Side-chain swaps in a nanobody against peptidyl-tRNA hydrolase

The target is peptidyl-tRNA hydrolase: MKQVICMRHDLKMRRGKQIAQGAHASMAFLSDRLREKGAISLDDFSEVERTWLSAAFAKVCCRIDSEDELMEIHDKAVAAGLEVHLITDSGRTEFHGQPTRTCLAIGPDLAEKIDEITGHLQLL

The starting nanobody, numbered sequentially along its chain: QVQLVESGGGVVQPGRSLRLSCAASGFTISSYMMGWYRQAPGKQRELVAYIMPDDGYTRYADSVKGRFTISRDNSKNTMYLQMNSLKPEDTAVYYCARFGKSARTPMYWGQGTQVTVSS

In silico complex, binder last:
Amino acid sequence: MKQVICMRHDLKMRRGKQIAQGAHASMAFLSDRLREKGAISLDDFSEVERTWLSAAFAKVCCRIDSEDELMEIHDKAVAAGLEVHLITDSGRTEFHGQPTRTCLAIGPDLAEKIDEITGHLQLL
Amino acid sequence: QVQLVESGGGVVQPGRSLRLSCAASGFTISSYMMGWYRQAPGKQRELVAYIMPDDGYTRYADSVKGRFTISRDNSKNTMYLQMNSLKPEDTAVYYCARFGKSARTPMYWGQGTQVTVSS
Repeated sequence: MKQVICMRHDLKMRRGKQIAQGAHASMAFLSDRLREKGAISLDDFSEVERTWLSAAFAKVCCRIDSEDELMEIHDKAVAAGLEVHLITDSGRTEFHGQPTRTCLAIGPDLAEKIDEITGHLQLL
Repeated sequence: QVQLVESGGGVVQPGRSLRLSCAASGFTISSYMMGWYRQAPGKQRELVAYIMPDDGYTRYADSVKGRFTISRDNSKNTMYLQMNSLKPEDTAVYYCARFGKSARTPMYWGQGTQVTVSS
């Protein structure tokens, strides 16, 4: 099991901004469920998700070099029925005030399923 | 409480157009990721197009890109699929779907509407 974060390197974000965007993406499946239900427990997760939460908690960060590439990865994850969360930065402090797609997270899920989509990407 | 009702399917000749509708009730359509799926006989259900919540960003499967357009009318709480330049390969039952907020996978499905493209 793993979670993969795909981060736009072409945006030239400062390291701290990249970390914050990646953290948003990684937490999204948890925070979305908490907001929806008001509380969460292990019963709210699939067997694969529970295993990931209980084990090494593996995360991998991959490099993306364009919005088009990021959205192609998103398309494939949605089509495969994988948990995927796309992060759009508001642009208030960067990107000339324009909302900007910065990263996404896929999973947690079986590594083999995620590798079919992201296995060709460079590590960040 | 959540209901999705597709309409607009039919039998058409190749090269013609159809517009599918998905009337939603029990939730605000703009608050959820929505999609169109299709299932041809003997095949797995496949994603055709999706529209993101809020800003309405749209994406398409390669096989329909340039021919199909997903849209929504928030005042009618309805999603659409405009299908132009239809081909026999587009023959399928078309389903609208609402994704989950927490799971980001389809959680609710409509009953389906048949689209048949044949001469």

Every structure and outcome here is a computed prediction, with nothing measured in a lab.

What happens with R59Y in the binder's CDR2 loop and A103G in its CDR3 loop?

Result: The pair is predicted to be advantageous and becomes the current lead. Tyr59 rests against target Asp75, giving up arginine's salt bridge there and its contact with Met71. Where alanine only grazed the target, the Gly103 backbone hydrogen-bonds to Asp32 and His85. The binder also shifts, linking its Tyr57 to target Asp75 and its Arg98 to target Glu36. Neither swap can be credited alone.

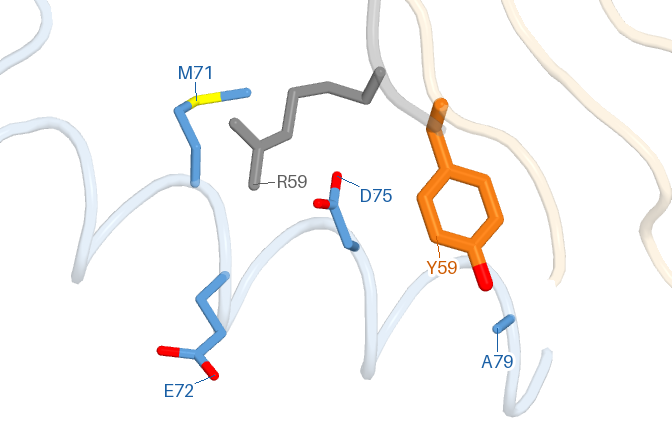
R59Y near target Met71, Asp75 and Ala79, with the old side chain gray, the new one orange and target residues blue. Here and below, any dashes link polar atoms that lie close in one sampled model; the text follows the consensus of the predictions, so the two can differ.

How does M52Y in CDR2 fare?

Result: This swap is predicted to be damaging. Tyrosine hydrogen-bonds to target His74 and lies against Leu86, both of which methionine only brushed. However, binder Met33 and Arg104 lose their own contacts with His74, so the ring may be displacing its neighbors.

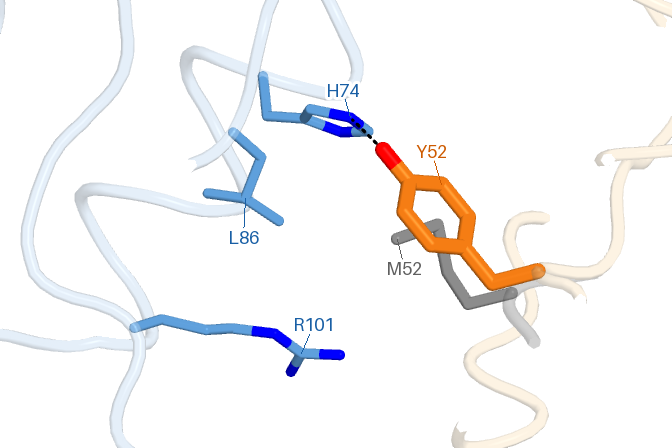
M52Y beside target His74, Leu86 and Arg101.

What does M33Q do in CDR1?

Result: It is predicted to be tolerated, with no gain, so the current lead stays. Methionine sat against target His74 and Val78, which glutamine hardly reaches, and some CDR3 hydrogen bonds disappear. The contacts do not explain why this costs so little.

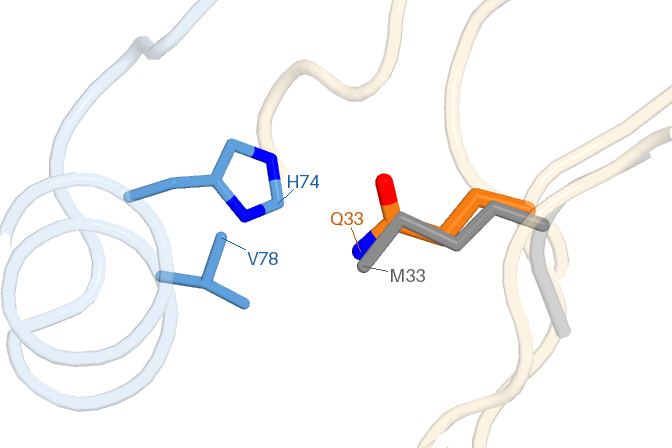
M33Q beside target His74 and Val78.

What about G103A with P106V, both in CDR3?

Result: The prediction is neutral, and neither swap is kept. Ala103 loses glycine's backbone bonds to target Asp32 and His85, while position 106 has no lasting contact either way. Those bonds appear dispensable here.

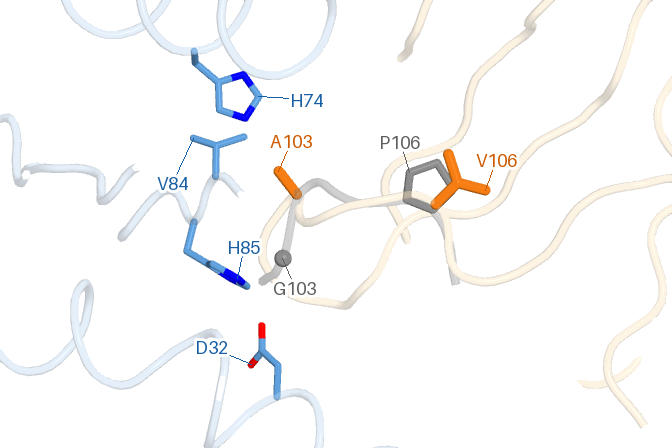
G103A and P106V with target Asp32, Val84 and His85.

Does S102K in CDR3 make a difference?

Result: Lysine is predicted to be tolerated, leaving the current lead unchanged. The backbone bonds to target Asp32 and His85 survive, although serine's side-chain bonds to them go. Lysine lies along Asp32, near the like charge of target Arg35. The backbone may matter most at this position.

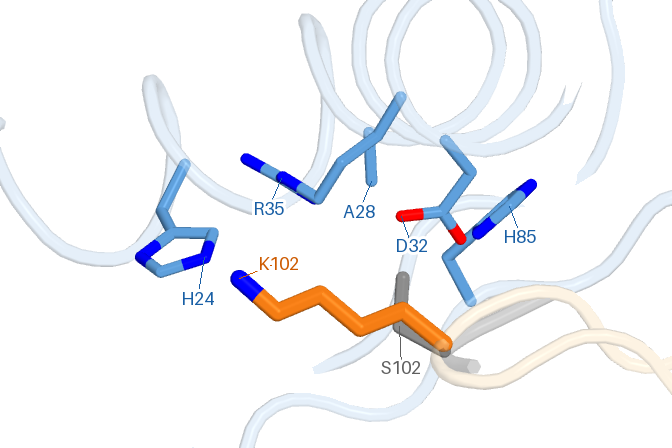
S102K among target Asp32, Arg35 and His85.

What follows from R104S in CDR3?

Result: The swap is predicted to be strongly advantageous, and this mutant becomes the current lead. Arginine's contacts with target His74 go, but serine keeps the packing against Val78 and Val84 and the backbone pairing with Val84. Its hydroxyl adds hydrogen bonds to the target backbone at Leu82 and Val84, while binder Ser102 pairs with the backbone of target Leu86. A small polar residue probably lets the loop settle against this strand.

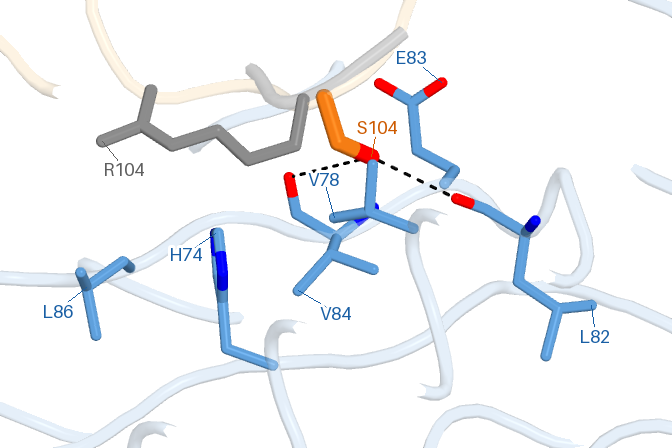
R104S with target His74, Val78, Leu82 and Val84.

How do Y57D in CDR2 and M107Q in CDR3 fare together?

Result: They are predicted to be severely damaging. Asp57 gives up tyrosine's contacts with target Met71 and Asp75, gaining a salt bridge to target Arg101 but approaching the negative Glu67. Gln107 touches target Glu36, whereas methionine also reached Asp32 and Arg33. Either swap could be responsible.

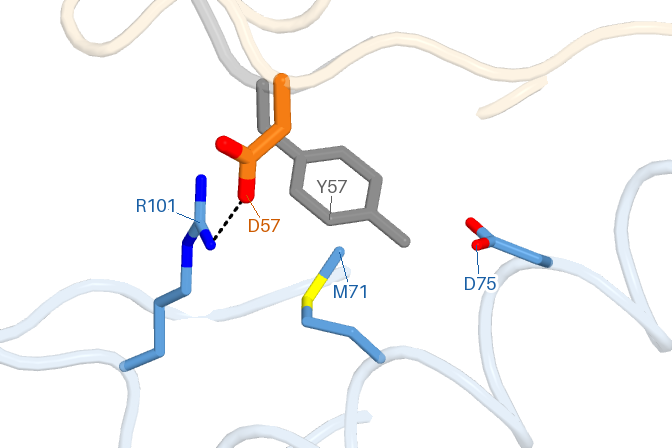
Y57D near target Met71, Asp75 and Arg101.

What comes of G100S and K101S in CDR3?

Result: This mutant is predicted to be advantageous and takes over as the current lead. Ser100 hydrogen-bonds to target Asp32, which glycine scarcely met. Ser101 keeps lysine's backbone bond to Asp32, adds another to target Glu36, and uses its hydroxyl to reach Asp32 and Arg35. Although binder Gly103 loses its backbone bonds, short hydroxyl side chains seem to suit this charged helix.

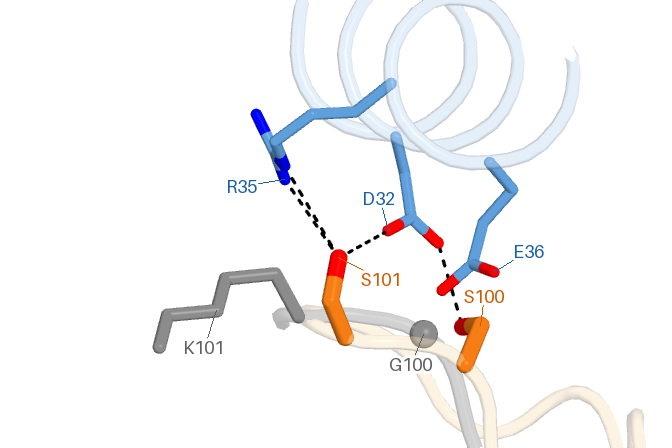
G100S and K101S beside target Asp32, Arg35 and Glu36.

And G103S, in the same loop?

Result: Here the prediction is strongly damaging. Glycine now makes only glancing contact, and serine adds a hydrogen bond to target Glu83. Yet binder Ser101 loses its backbone bonds to target Asp32 and Glu36, suggesting that the new contact draws the loop out of place.

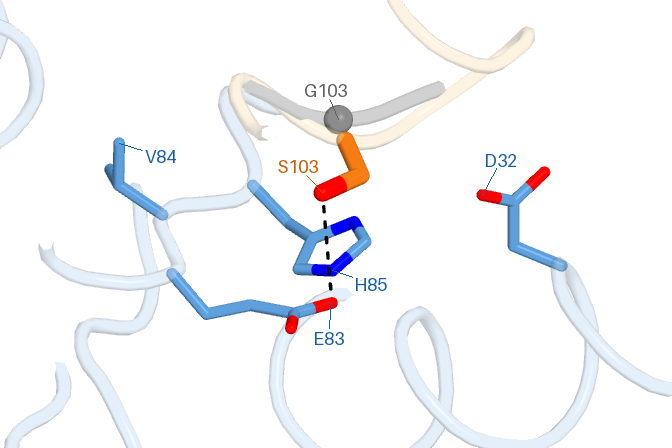
G103S with target Asp32, Glu83, Val84 and His85.

What if Y50R in CDR2 is combined with S104T in CDR3?

Result: The combination is predicted to be highly damaging. In the current lead, Tyr50 hydrogen-bonds to target His74 and Asp75, and Ser104 to Leu82 and Val84. The mutant cannot be placed reliably on the target, so its contacts cannot explain the loss.

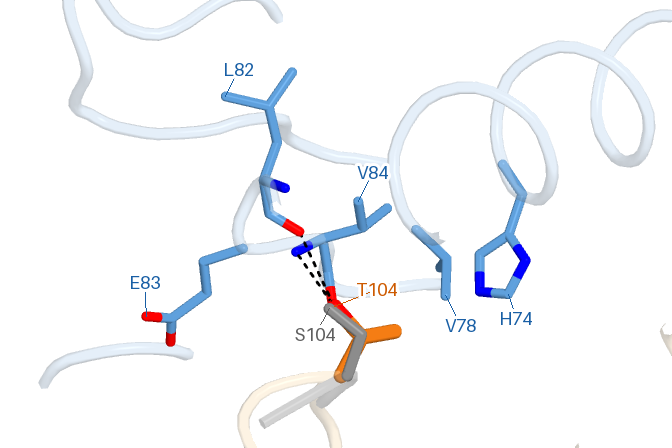
S104T with target Val78, Leu82 and Val84.

What is the effect of R98N in CDR3?

Result: A damaging effect is predicted. Arginine's salt bridge to target Glu36 vanishes, and the shorter, uncharged asparagine finds no stable partner. Binder Ser101 also loses bonds to target Asp32 and Glu36, so the bridge may help position the loop.

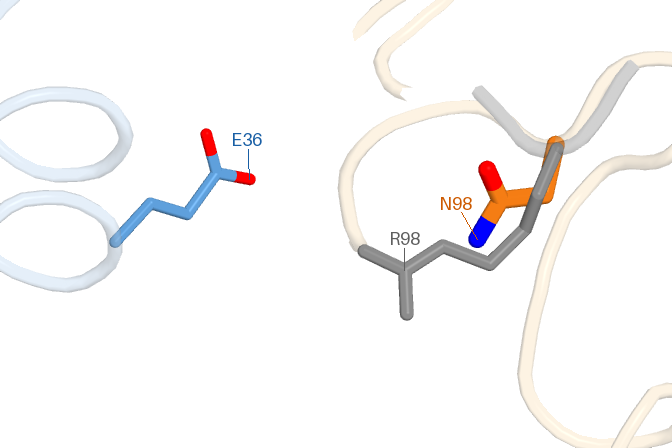
R98N beside target Glu36.

How does CDR3 respond to S101T with T105A?

Result: These swaps are predicted to be damaging. Thr101 keeps the backbone bond to target Asp32, but its hydroxyl bonds to Glu36 instead of Asp32 and Arg35. Ala105 leans on target Glu83, which threonine only skimmed. The altered bonding at 101 is a plausible cause, though it is not isolated.

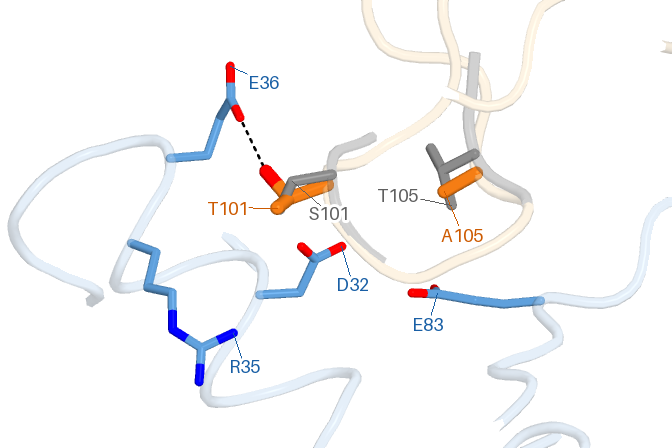
S101T and T105A with target Asp32, Arg35, Glu36 and Glu83.

What about S101R with S104W, also in CDR3?

Result: Together they are predicted to be very damaging. Arginine at binder position 101 loses serine's bonds to target Asp32, Arg35 and Glu36. Trp104 keeps the backbone pairing with target Val84 and engages Glu83, but loses the Val78 packing and serine's hydroxyl bonds. Bulk at either site may be the problem.

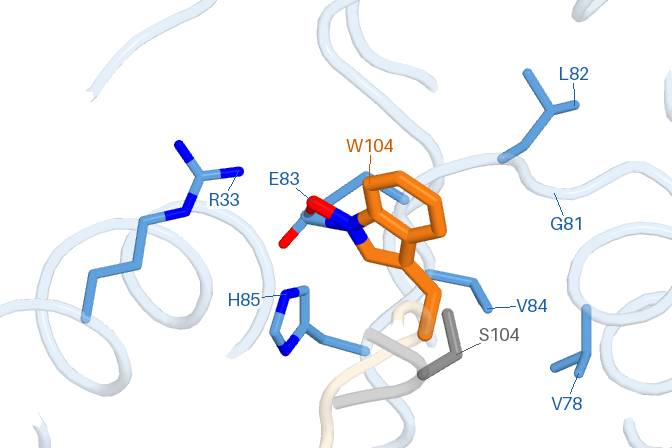
S104W among target Val78, Leu82, Glu83 and Val84.

What do D55K in CDR2 and S104E in CDR3 do?

Result: This pair is predicted to be strongly damaging. Lys55 forfeits aspartate's salt bridge to target Arg101. Glu104 hydrogen-bonds to target His74, as the original arginine did, but its carboxylate cannot replace serine as a donor to the target backbone.

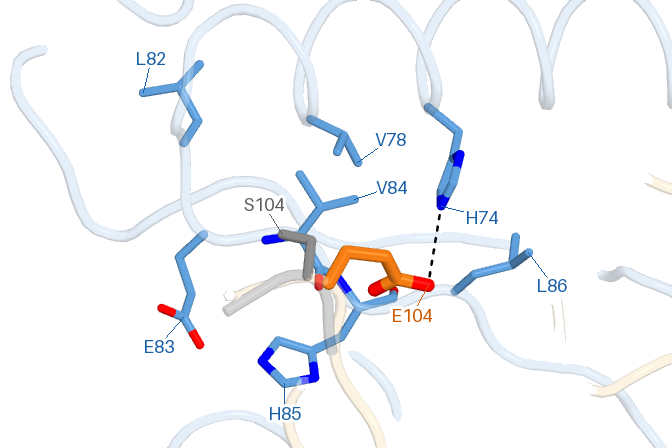
S104E with target His74, Val78, Leu82 and Val84.

Does Y57F in CDR2 change anything?

Result: It is predicted to be severely damaging. The ring still meets target Met71 and now touches target Arg101, but both the hydrogen bond and the packing with Asp75 are gone. Since only a hydroxyl is removed, that group probably holds the ring in place on the helix.

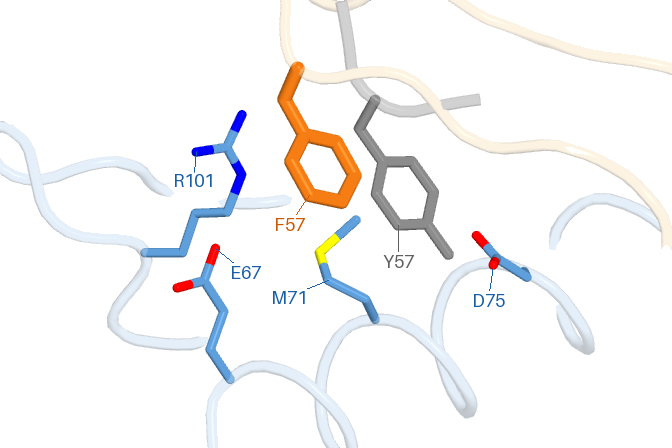
Y57F near target Met71, Asp75 and Arg101.

How does S104R in CDR3 fare?

Result: Restoring arginine is predicted to be highly damaging. It makes only faint contact with target Leu82 and Val84, where serine was hydrogen-bonded, and binder Ser101 loses bonds to target Arg35 and Glu36. This lone swap supports the earlier preference for serine.

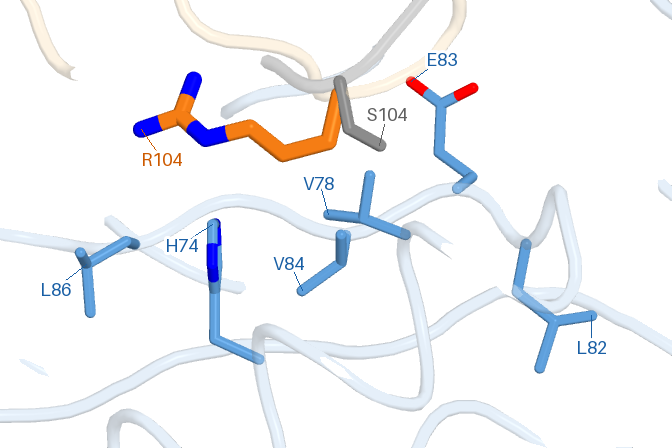
S104R with target Val78, Leu82 and Val84.

What happens with D55A in CDR2?

Result: Alanine is predicted to be damaging. It removes aspartate's salt bridge to target Arg101. Binder Asp54 takes over that partner, but apparently does not fully compensate, as binder Met52 and Tyr57 lose packing against target His74 and Asp75, respectively.

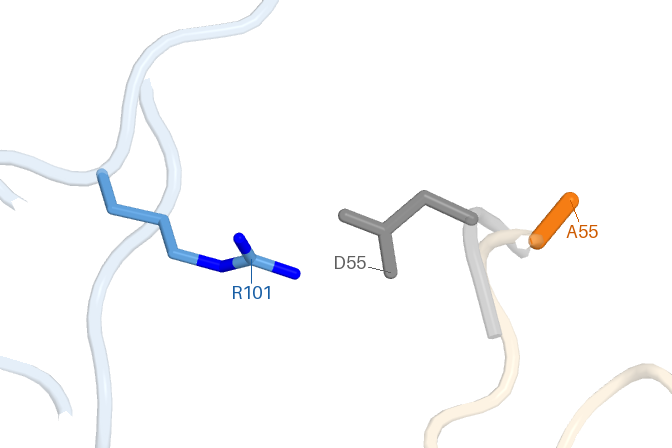
D55A beside target Arg101.

The best design carries R59Y, G100S, K101S, A103G and R104S, a set predicted to be strongly advantageous over the start, with a confidently modelled interface: QVQLVESGGGVVQPGRSLRLSCAASGFTISSYMMGWYRQAPGKQRELVAYIMPDDGYTYYADSVKGRFTISRDNSKNTMYLQMNSLKPEDTAVYYCARFSSSGSTPMYWGQGTQVTVSS

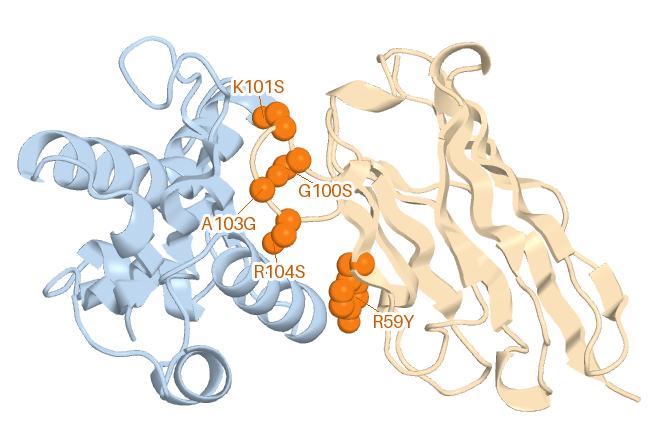
The final complex, with the target pale blue, the binder pale orange and side chains that differ from the start as orange spheres.

What does this target want from a binder?

Along the target helix from Met71 to Ala79, the predictions favor tyrosines at binder positions 50, 57 and 59, with the clearest evidence for the Tyr57 hydroxyl bonding to target Asp75. Binder Met33, Leu47 and Met52 add nonpolar packing, and an acidic residue at 55 suits target Arg101.

In CDR3, they favor arginine at 98 facing target Glu36, serines at 100 and 101 (introduced together) beside target Asp32, and glycine over serine at 103. Above all they favor serine at 104, small enough to bond to the target backbone at Leu82 and Val84. Binder positions 33 and 102 show some latitude.

The predictions argue against removing the hydroxyl at 57, dropping the charges at 55 or 98, or placing tyrosine at 52 or a long side chain at 104. They also caution against gaining a new hydrogen bond at the expense of a neighbor's contacts.